# Designing a minibinder against a DUF5615 domain-containing protein

The target is a DUF5615 domain-containing protein from Bacteroidota.

Target sequence: MKFIVDTQLPPRLSKFLSGKGFDAIHTTRFPDGHLLDDEAIRRIAKAEDRIIVTKDSDFFDHYLVKGAPPCVLLFRMGNLSNKELLVQFEKHLPQVQQLFEDGAGLVEFYEGSLVRF

Starting binder: NRELRRLERELARLKRENDRVVAEFYRQVIQIQAENEGDERAIRRLVRELLREFSPTIMQYVRDIIRVNRQIDRVRAAQ

Backbone model:
Amino acid sequence: MKFIVDTQLPPRLSKFLSGKGFDAIHTTRFPDGHLLDDEAIRRIAKAEDRIIVTKDSDFFDHYLVKGAPPCVLLFRMGNLSNKELLVQFEKHLPQVQQLFEDGAGLVEFYEGSLVRF
Amino acid sequence: NRELRRLERELARLKRENDRVVAEFYRQVIQIQAENEGDERAIRRLVRELLREFSPTIMQYVRDIIRVNRQIDRVRAAQ
């Protein structure tokens, strides 16, 4: 299972996933990666079979129109610190993995809840 | 622990109900896509409108799931 973490999320998320044995990158891996638009991120994700990890609902809107691939993990954790977000992610990562392995195209990640689309 | 088992059953019920509501939303998205094939702008608008109709129900289940999960965490921490 492979991931690409969007610019607006901390690189710590990609490091956390890599520490769990997943193939995870952050957009800062690319030259001028902070300038990648959503279409470029989707193209990379599709070509490399990566789940997009993001806070940006534009990826959700595109998924509702075009579907997967790429799959999307969408964080809906409004006021959480990066530390709190990582705690939630670590706690629920097995369930996130199971949902995508079961064929989910998009998973919304609320504090303490997952919603598959 | 009787209280923990009760909370876990309630959690499972809430998840099933939320899944059912989201499945109905998705079925209607598929219908919108089929009825408006080739018109991405119309599909986007109609799906956003549909999401607004479903959002209050979905969010109530999300809030209840979060509440029950916090209760489970408290019971487990007391053990």

All structures and binding changes here are computed rather than measured, and each outcome reflects how a structure prediction model rates that variant's interface.

## Round 1: p.Val22Ile, p.Arg48Glu, p.Asn69Ser

In the binder's first helix, Val22 rests against target Phe117. In its second, Arg48 forms a salt bridge with target Asp61, and Asn69 hydrogen-bonds to the backbone of target Gly112. What happens when all three change?

Prediction: The modelled interaction gets much weaker, and the starting design stays. The variant cannot be placed reliably. Glu48 may repel target Asp61, although the other substitutions could also contribute.

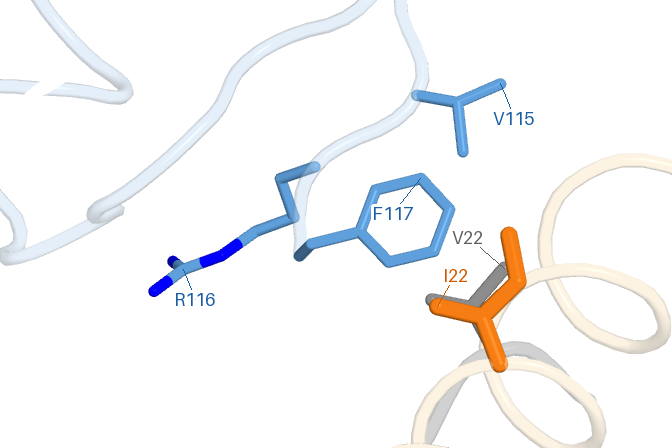
Close-up of p.Val22Ile near target Val115, Arg116 and Phe117, with the old side chain gray, the new one orange and target residues blue. The close-ups each come from a single predicted structure, whose polar contacts are dashed; the text follows the consensus of the predictions, so the two can differ.

## Round 2: p.Ala42Glu

Binder Ala42, in the second helix, has no lasting target contact. Does a negative charge here matter?

Prediction: Computed binding is about the same, so Ala42 stays. The glutamate finds no steady partner either.

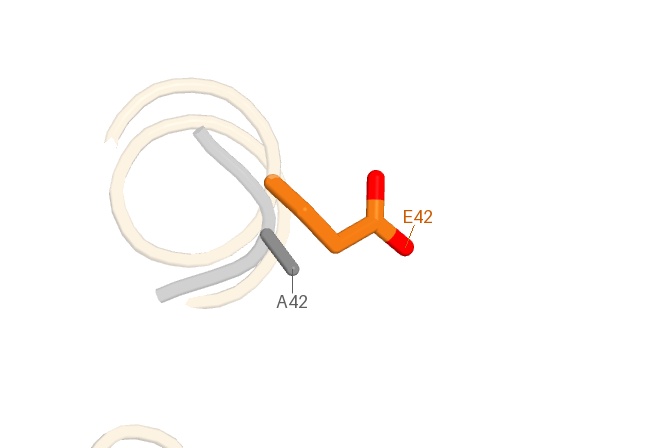
Close-up of p.Ala42Glu, with no target residue near enough to draw.

## Round 3: p.Ile65Val

Binder Ile65, in the second helix, lies against Ser113 in a target strand. What does removing one carbon do?

Prediction: The variant is predicted to bind much more tightly and becomes the best design so far. Val65 still meets target Ser113. Binder Tyr26 gains a hydrogen bond to target Tyr63 and contact with target Phe117, while binder Ile58 reaches target Val115. Binder Gln33 loses its bond to the target Leu64 backbone, and binder Arg70 its salt bridge with target Glu111. The smaller side chain may let the helices settle differently.

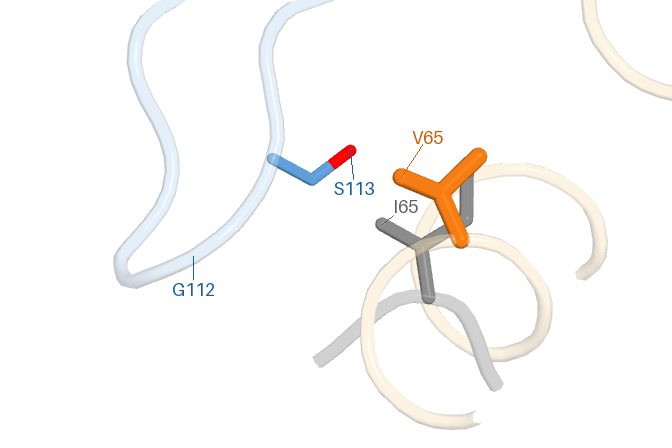
Close-up of p.Ile65Val beside target Gly112 and Ser113.

## Round 4: p.Glu49Ala

Binder Glu49, in the second helix, makes no consistent target contact. Does its charge count?

Prediction: Computed binding hardly moves, and Glu49 stays. Ala49 also lacks a partner. Binder Lys15 comes near the similarly charged target Arg116, without evident cost.

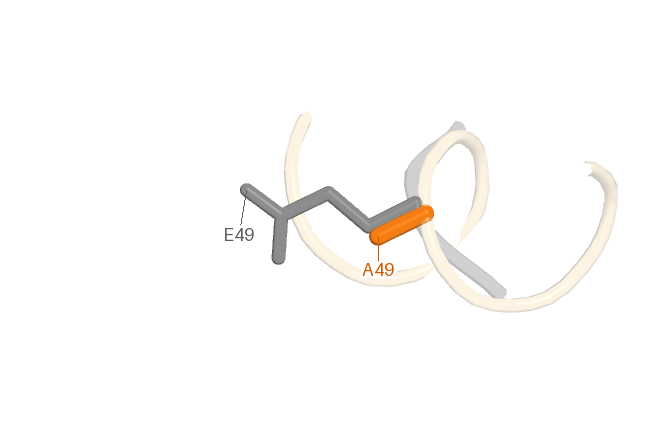
Close-up of p.Glu49Ala, with no target residue in drawing range.

## Round 5: p.Arg48Lys, p.Tyr61Trp, p.Ile66Leu

Along the binder's second helix, Arg48 pairs with target Asp61, Tyr61 contacts target Val115, and Ile66 lies against target Gly112 and Ser113. How do chemically similar replacements fare?

Prediction: The variant scores below the best design so far and is dropped. Lys48 keeps the salt bridge, Trp61 still meets target Val115, and Leu66 touches target Gly112 while its backbone hydrogen-bonds to target Ser113. These contacts do not explain the decline.

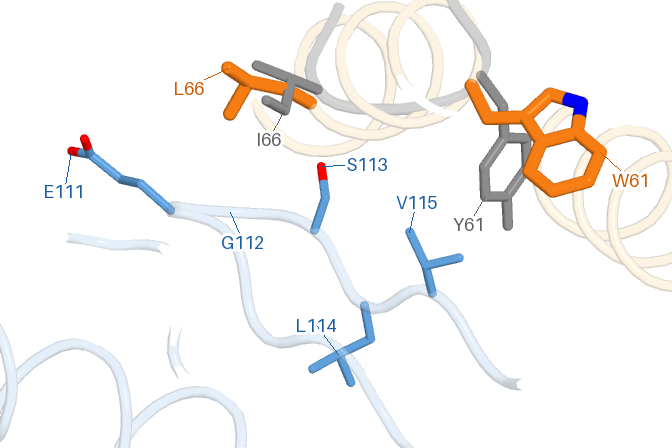
Close-up of p.Ile66Leu and p.Tyr61Trp along target Glu111 through Val115.

## Round 6: p.Phe25Thr, p.Ile43Leu, p.Arg44Leu

Phe25, in the binder's first helix, leans on target Leu64. In the second, Ile43 contacts target Val65, which Arg44 only grazes. What follows from reshaping this patch?

Prediction: The modelled interaction stays about level, and nothing is carried forward. Thr25 hardly reaches target Leu64, but binder Val29 now does. Leu43 keeps target Val65, and Leu44 meets target Asp61 and His62. Gains and losses may cancel.

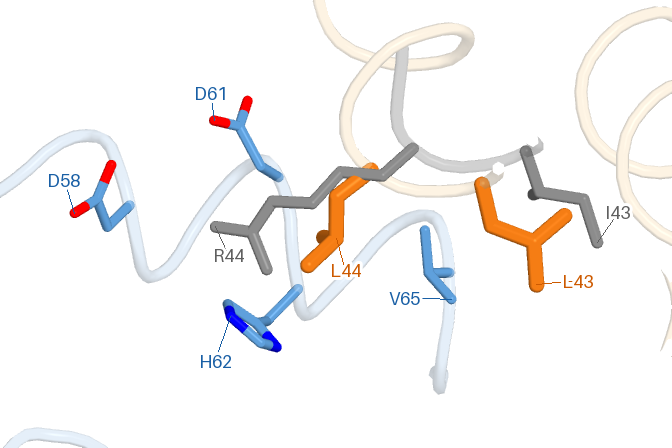
Close-up of p.Arg44Leu and p.Ile43Leu with target Asp58, Asp61, His62 and Val65.

## Round 7: p.Glu37Pro

Binder Glu37 sits in the loop between the helices, without a steady target partner. What does a rigid proline do there?

Prediction: Computed binding is essentially unchanged, so Glu37 remains. Pro37 makes no regular contact, and the loop seems to tolerate it.

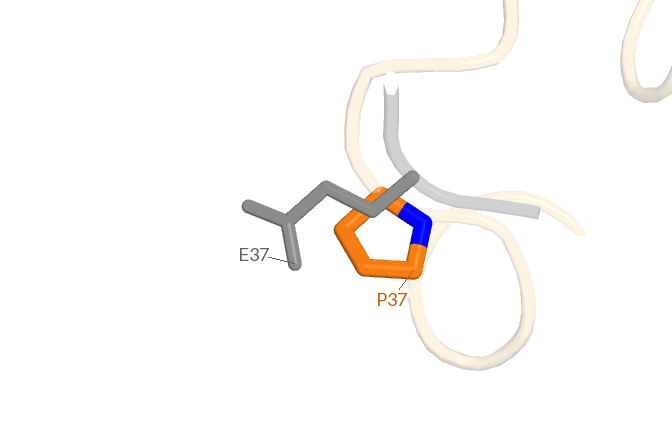
Close-up of p.Glu37Pro, with no target residue close enough to show.

## Round 8: p.Tyr26Asn, p.Arg44Gln, p.Val62Gln

Tyr26, in the binder's first helix, hydrogen-bonds to target Tyr63 and contacts target Phe117. In the second, Arg44 brushes target Val65 and Val62 rests on target Tyr110. How do amide side chains compare?

Prediction: Computed binding goes down sharply, and the set is discarded. Gln44 and Gln62 contact target Val65 and Tyr110 respectively, but Asn26 loses the hydrogen bond and scarcely reaches target Phe117. Binder Ile58, Met59 and Val65 also lose contacts with the target's strands. Reduced nonpolar packing is a plausible cause.

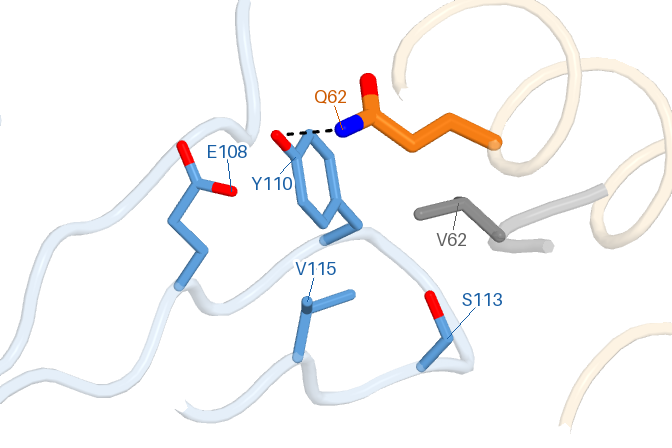
Close-up of p.Val62Gln with target Glu108, Tyr110, Ser113 and Val115.

## Round 9: p.Val47Ile, p.Val62Leu, p.Ile66Asn

In the binder's second helix, Val47 meets target Leu64, Val62 meets target Tyr110, and Ile66 meets target Gly112 and Ser113. What comes of two larger side chains and a polar one?

Prediction: The variant is predicted to bind far more weakly and is not kept. No dependable arrangement emerges. Crowding at binder positions 47 or 62, or lost nonpolar contact at 66, could be responsible.

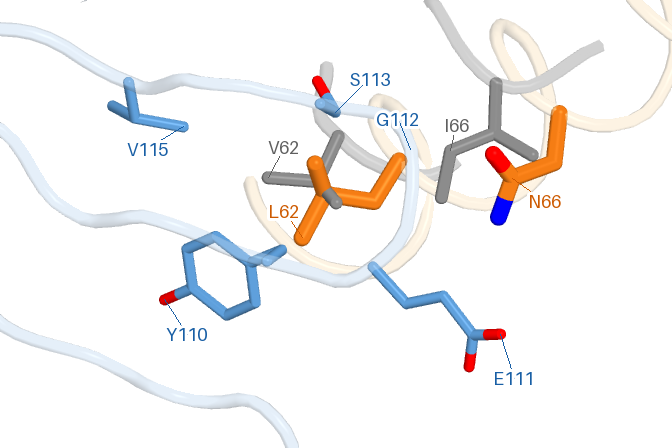
Close-up of p.Val62Leu and p.Ile66Asn with target Tyr110 through Ser113 and Val115.

## Round 10: p.Glu8Leu, p.Gln33Arg, p.Val65Ile

In the binder's first helix, Glu8 has no stable target contact, and Gln33 hydrogen-bonds to the backbone of target Val65. Binder Val65 touches target Ser113. How does the design respond to two new residues and a restored isoleucine?

Prediction: The modelled interaction gets stronger, and all three substitutions are carried forward. Arg33 bonds to the backbone of target Tyr63 and Leu64, while Leu8 has no partner and Ile65 only skims target Gly112 and Ser113. Arginine may suit the exposed carbonyls at the end of this target helix, though this round cannot assign credit. Valine at binder position 65 is evidently not required here.

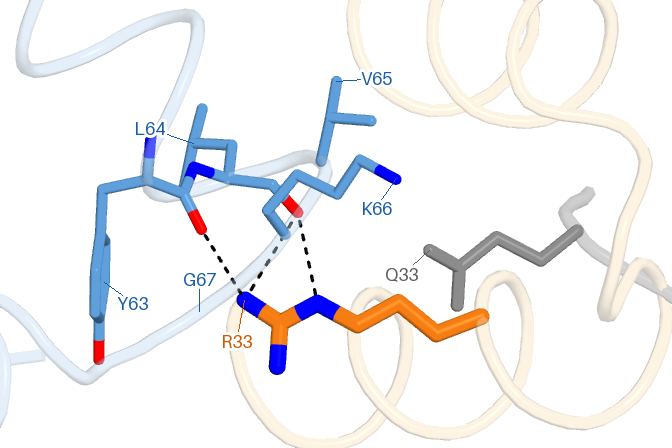
Close-up of p.Gln33Arg beside target Tyr63 through Gly67.

## Round 11: p.Asn18Ile, p.Ile66Asn, p.Asn69Leu

Asn18, in the binder's first helix, lightly touches target Val115. Facing a target loop, binder Ile66 contacts target Glu111, and binder Asn69 bonds to the target Gly112 backbone. What does swapping polar and nonpolar character do?

Prediction: Computed binding goes down, so none of these is retained. Ile18 and Asn66 make only glancing contacts, and Leu69 touches target Gly112 without the hydrogen bond. Binder Arg70 loses its salt bridge with target Glu111, regained in the previous round. A looser hold on the loop may explain the result.

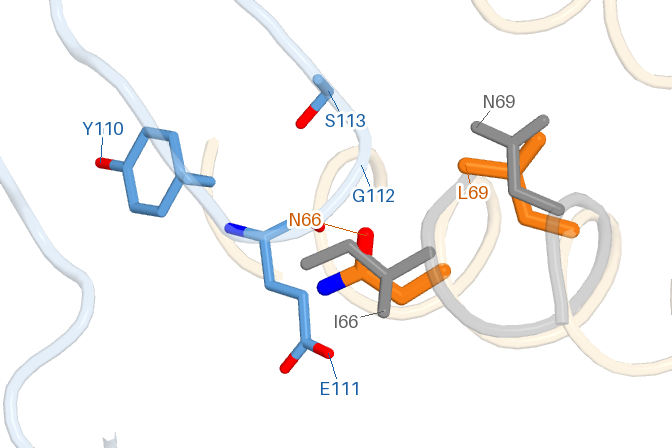
Close-up of p.Ile66Asn and p.Asn69Leu with target Tyr110 through Ser113.

## Round 12: p.Arg33Gln

Binder Arg33 hydrogen-bonds to the backbone of target Tyr63 and Leu64. What happens if this position alone returns to glutamine?

Prediction: The variant scores far below the best design so far, and Arg33 stays. The model finds no convincing placement. This isolates arginine's value, perhaps from its reach and positive charge at the helix end. Glutamine did form backbone bonds in earlier designs, so the size of the effect may depend on the surrounding sequence.

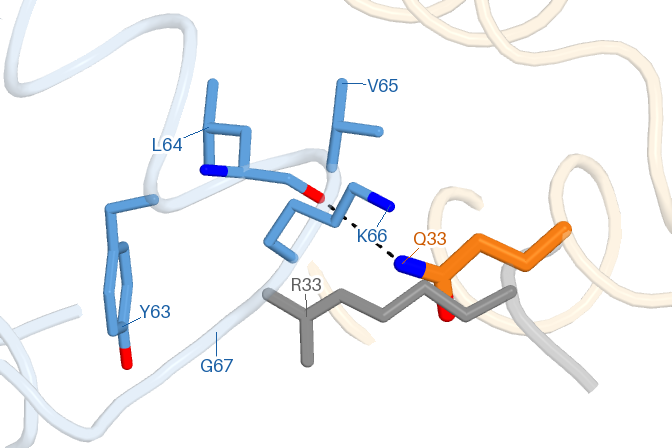
Close-up of p.Arg33Gln beside target Tyr63 through Gly67.

## Round 13: p.Asn69Lys

Binder Asn69, late in the second helix, bonds to the target Gly112 backbone. How does a longer, charged hydrogen-bond donor compare?

Prediction: The modelled interaction becomes much weaker, so Asn69 is retained. Lys69 keeps the bond and also lies against target Gly112. The contacts leave the loss unexplained, but a hydrogen bond alone is apparently not enough.

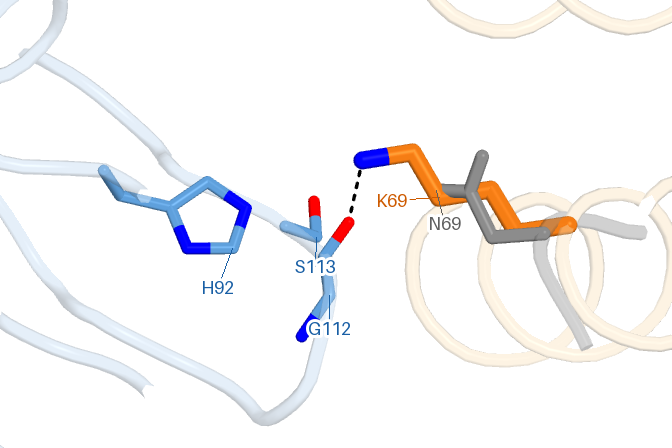
Close-up of p.Asn69Lys with target His92, Gly112 and Ser113.

## Round 14: p.Asn18Met, p.Val22Ala, p.Val47Ala

Binder Asn18 grazes target Val115, and binder Val22 contacts target Val115 and Phe117. On the second helix, binder Val47 touches target Leu64. What is the effect of lengthening one side chain and trimming two?

Prediction: Computed binding goes up, making this the best design so far. Met18 settles against target Val115, while Ala22 keeps target Phe117 and Ala47 keeps target Leu64. Binder Val29, Leu51 and Ile58 gain contacts with target Leu64, Phe60 and Val115 respectively, although the binder Arg70 salt bridge goes. The alanines may allow a closer approach while methionine fills space, but their effects are not separated.

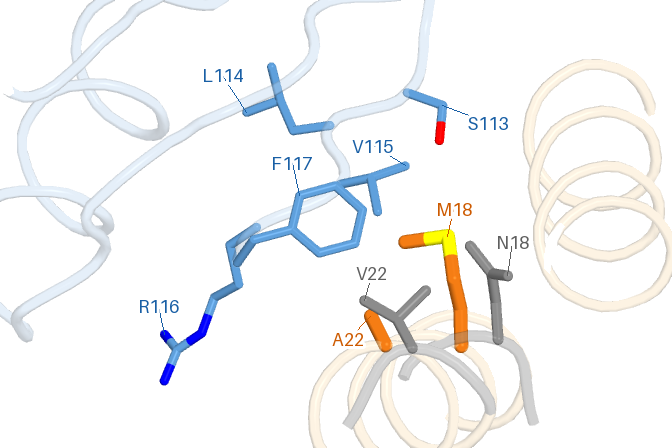
Close-up of p.Val22Ala and p.Asn18Met along target Ser113 through Phe117.

## Round 15: p.Glu40Asp, p.Glu49Ala, p.Arg76Leu

In the binder's second helix, Glu40 touches target Val65 and Lys66 and forms a salt bridge with the lysine. Binder Glu49 and Arg76 have no regular partners. Does shortening one charged side chain and replacing two others matter?

Prediction: The variant scores about level with the best design so far and is not adopted. Asp40 keeps the salt bridge and the target Val65 contact, which may be sufficient. Ala49 and Leu76 remain unengaged.

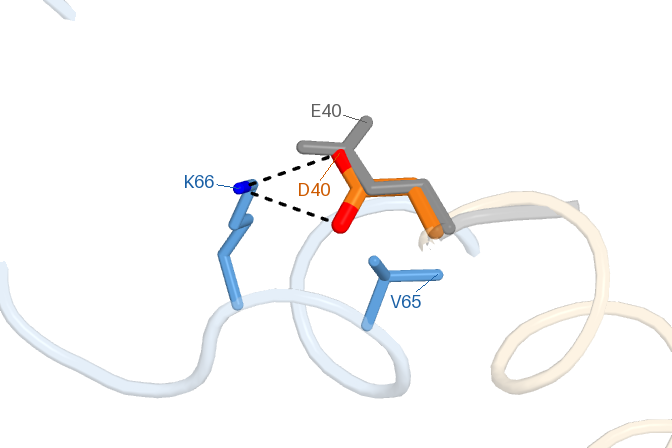
Close-up of p.Glu40Asp with target Val65 and Lys66.

## Round 16: p.Ala22Trp, p.Met59Tyr, p.Val62Tyr

Binder Ala22 meets target Phe117, while binder Met59 and Val62 both rest on target Tyr110. How do aromatic side chains fare opposite these rings?

Prediction: Computed binding falls steeply, and the substitutions are dropped. The complex has no trustworthy arrangement. Rings can stack, but these may be too bulky for spaces that smaller residues already fill.

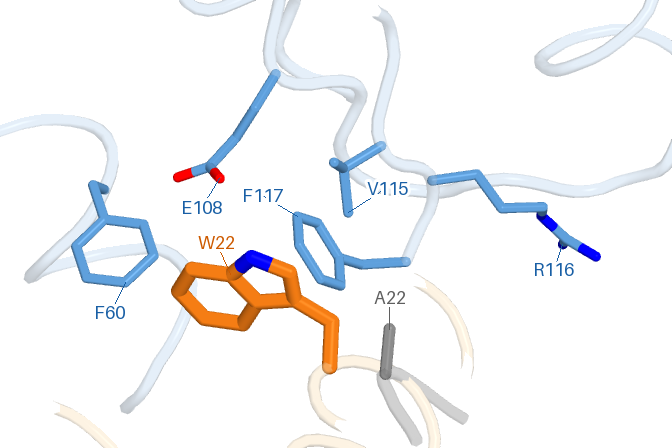
Close-up of p.Ala22Trp with target Phe60, Glu108, Val115, Arg116 and Phe117.

## Round 17: p.Arg33His, p.Ala47Met, p.Ile65Ser

Binder Arg33 now bonds to the backbone of target Tyr63, Leu64 and Val65. Binder Ala47 touches target Leu64, and binder Ile65 touches target Ser113. What follows when all three are replaced?

Prediction: The variant is predicted to bind much more weakly and is set aside. Its position on the target is uncertain. Losing Arg33 is a likely contributor, given round 12, but the bulk of Met47 or the polarity of Ser65 may also matter.

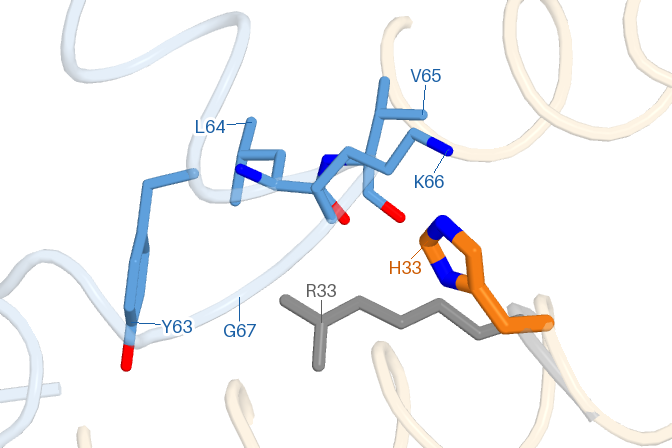
Close-up of p.Arg33His, laid onto the earlier design's pose, beside target Tyr63 through Gly67.

## The final design

The overall best design comes from round 14 and carries p.Glu8Leu, p.Asn18Met, p.Val22Ala, p.Gln33Arg and p.Val47Ala. It is predicted to bind much more tightly than the starting design, with a confidently modelled interface.

Final binder: NRELRRLLRELARLKREMDRVAAEFYRQVIQIRAENEGDERAIRRLARELLREFSPTIMQYVRDIIRVNRQIDRVRAAQ

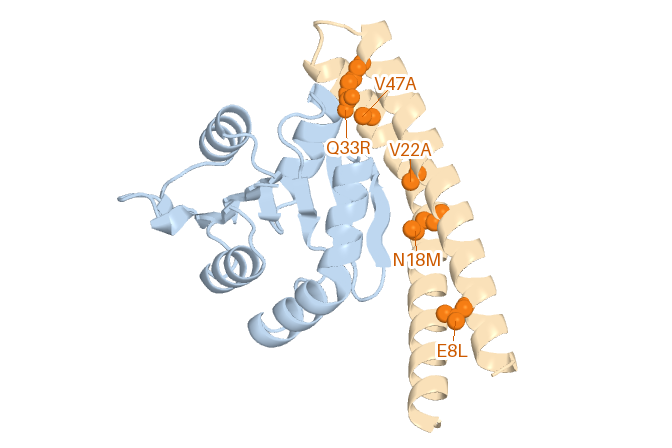
The whole final complex, with the target pale blue, the binder pale orange and side chains that differ from the start as orange spheres.

## What this target wants from a binder

The predictions favor nonpolar coverage of two areas. Target Phe60, Leu64 and Val65 form a helical patch met by binder Phe25, Val29, Ile43, Ala47 and Leu51. Target Tyr110, Val115 and Phe117 form a strand surface met by binder Met18, Ala22, Ile58, Met59 and Val62, with binder Tyr26 bridging target Phe117 and Tyr63. Small residues at binder positions 22 and 47 appear suitable, though they were only tested in combination. Binder position 65 accepts valine or isoleucine, depending on context.

Among polar contacts, the clearest predicted preferences are binder Arg33 against the backbone of target Tyr63 through Val65, and binder Asn69 against target Gly112. The model also retains a positive residue at binder position 48 opposite target Asp61, and a negative one at 40 opposite target Lys66.

The predictions argue against giving up Arg33 or Asn69. More tentatively, they disfavor charge reversal at binder position 48, extra bulk at 22, 47 or 62, and replacing Tyr26 or Ile66. Substitutions at binder positions 37, 42 and 49, which lack steady target contacts, leave computed binding about the same.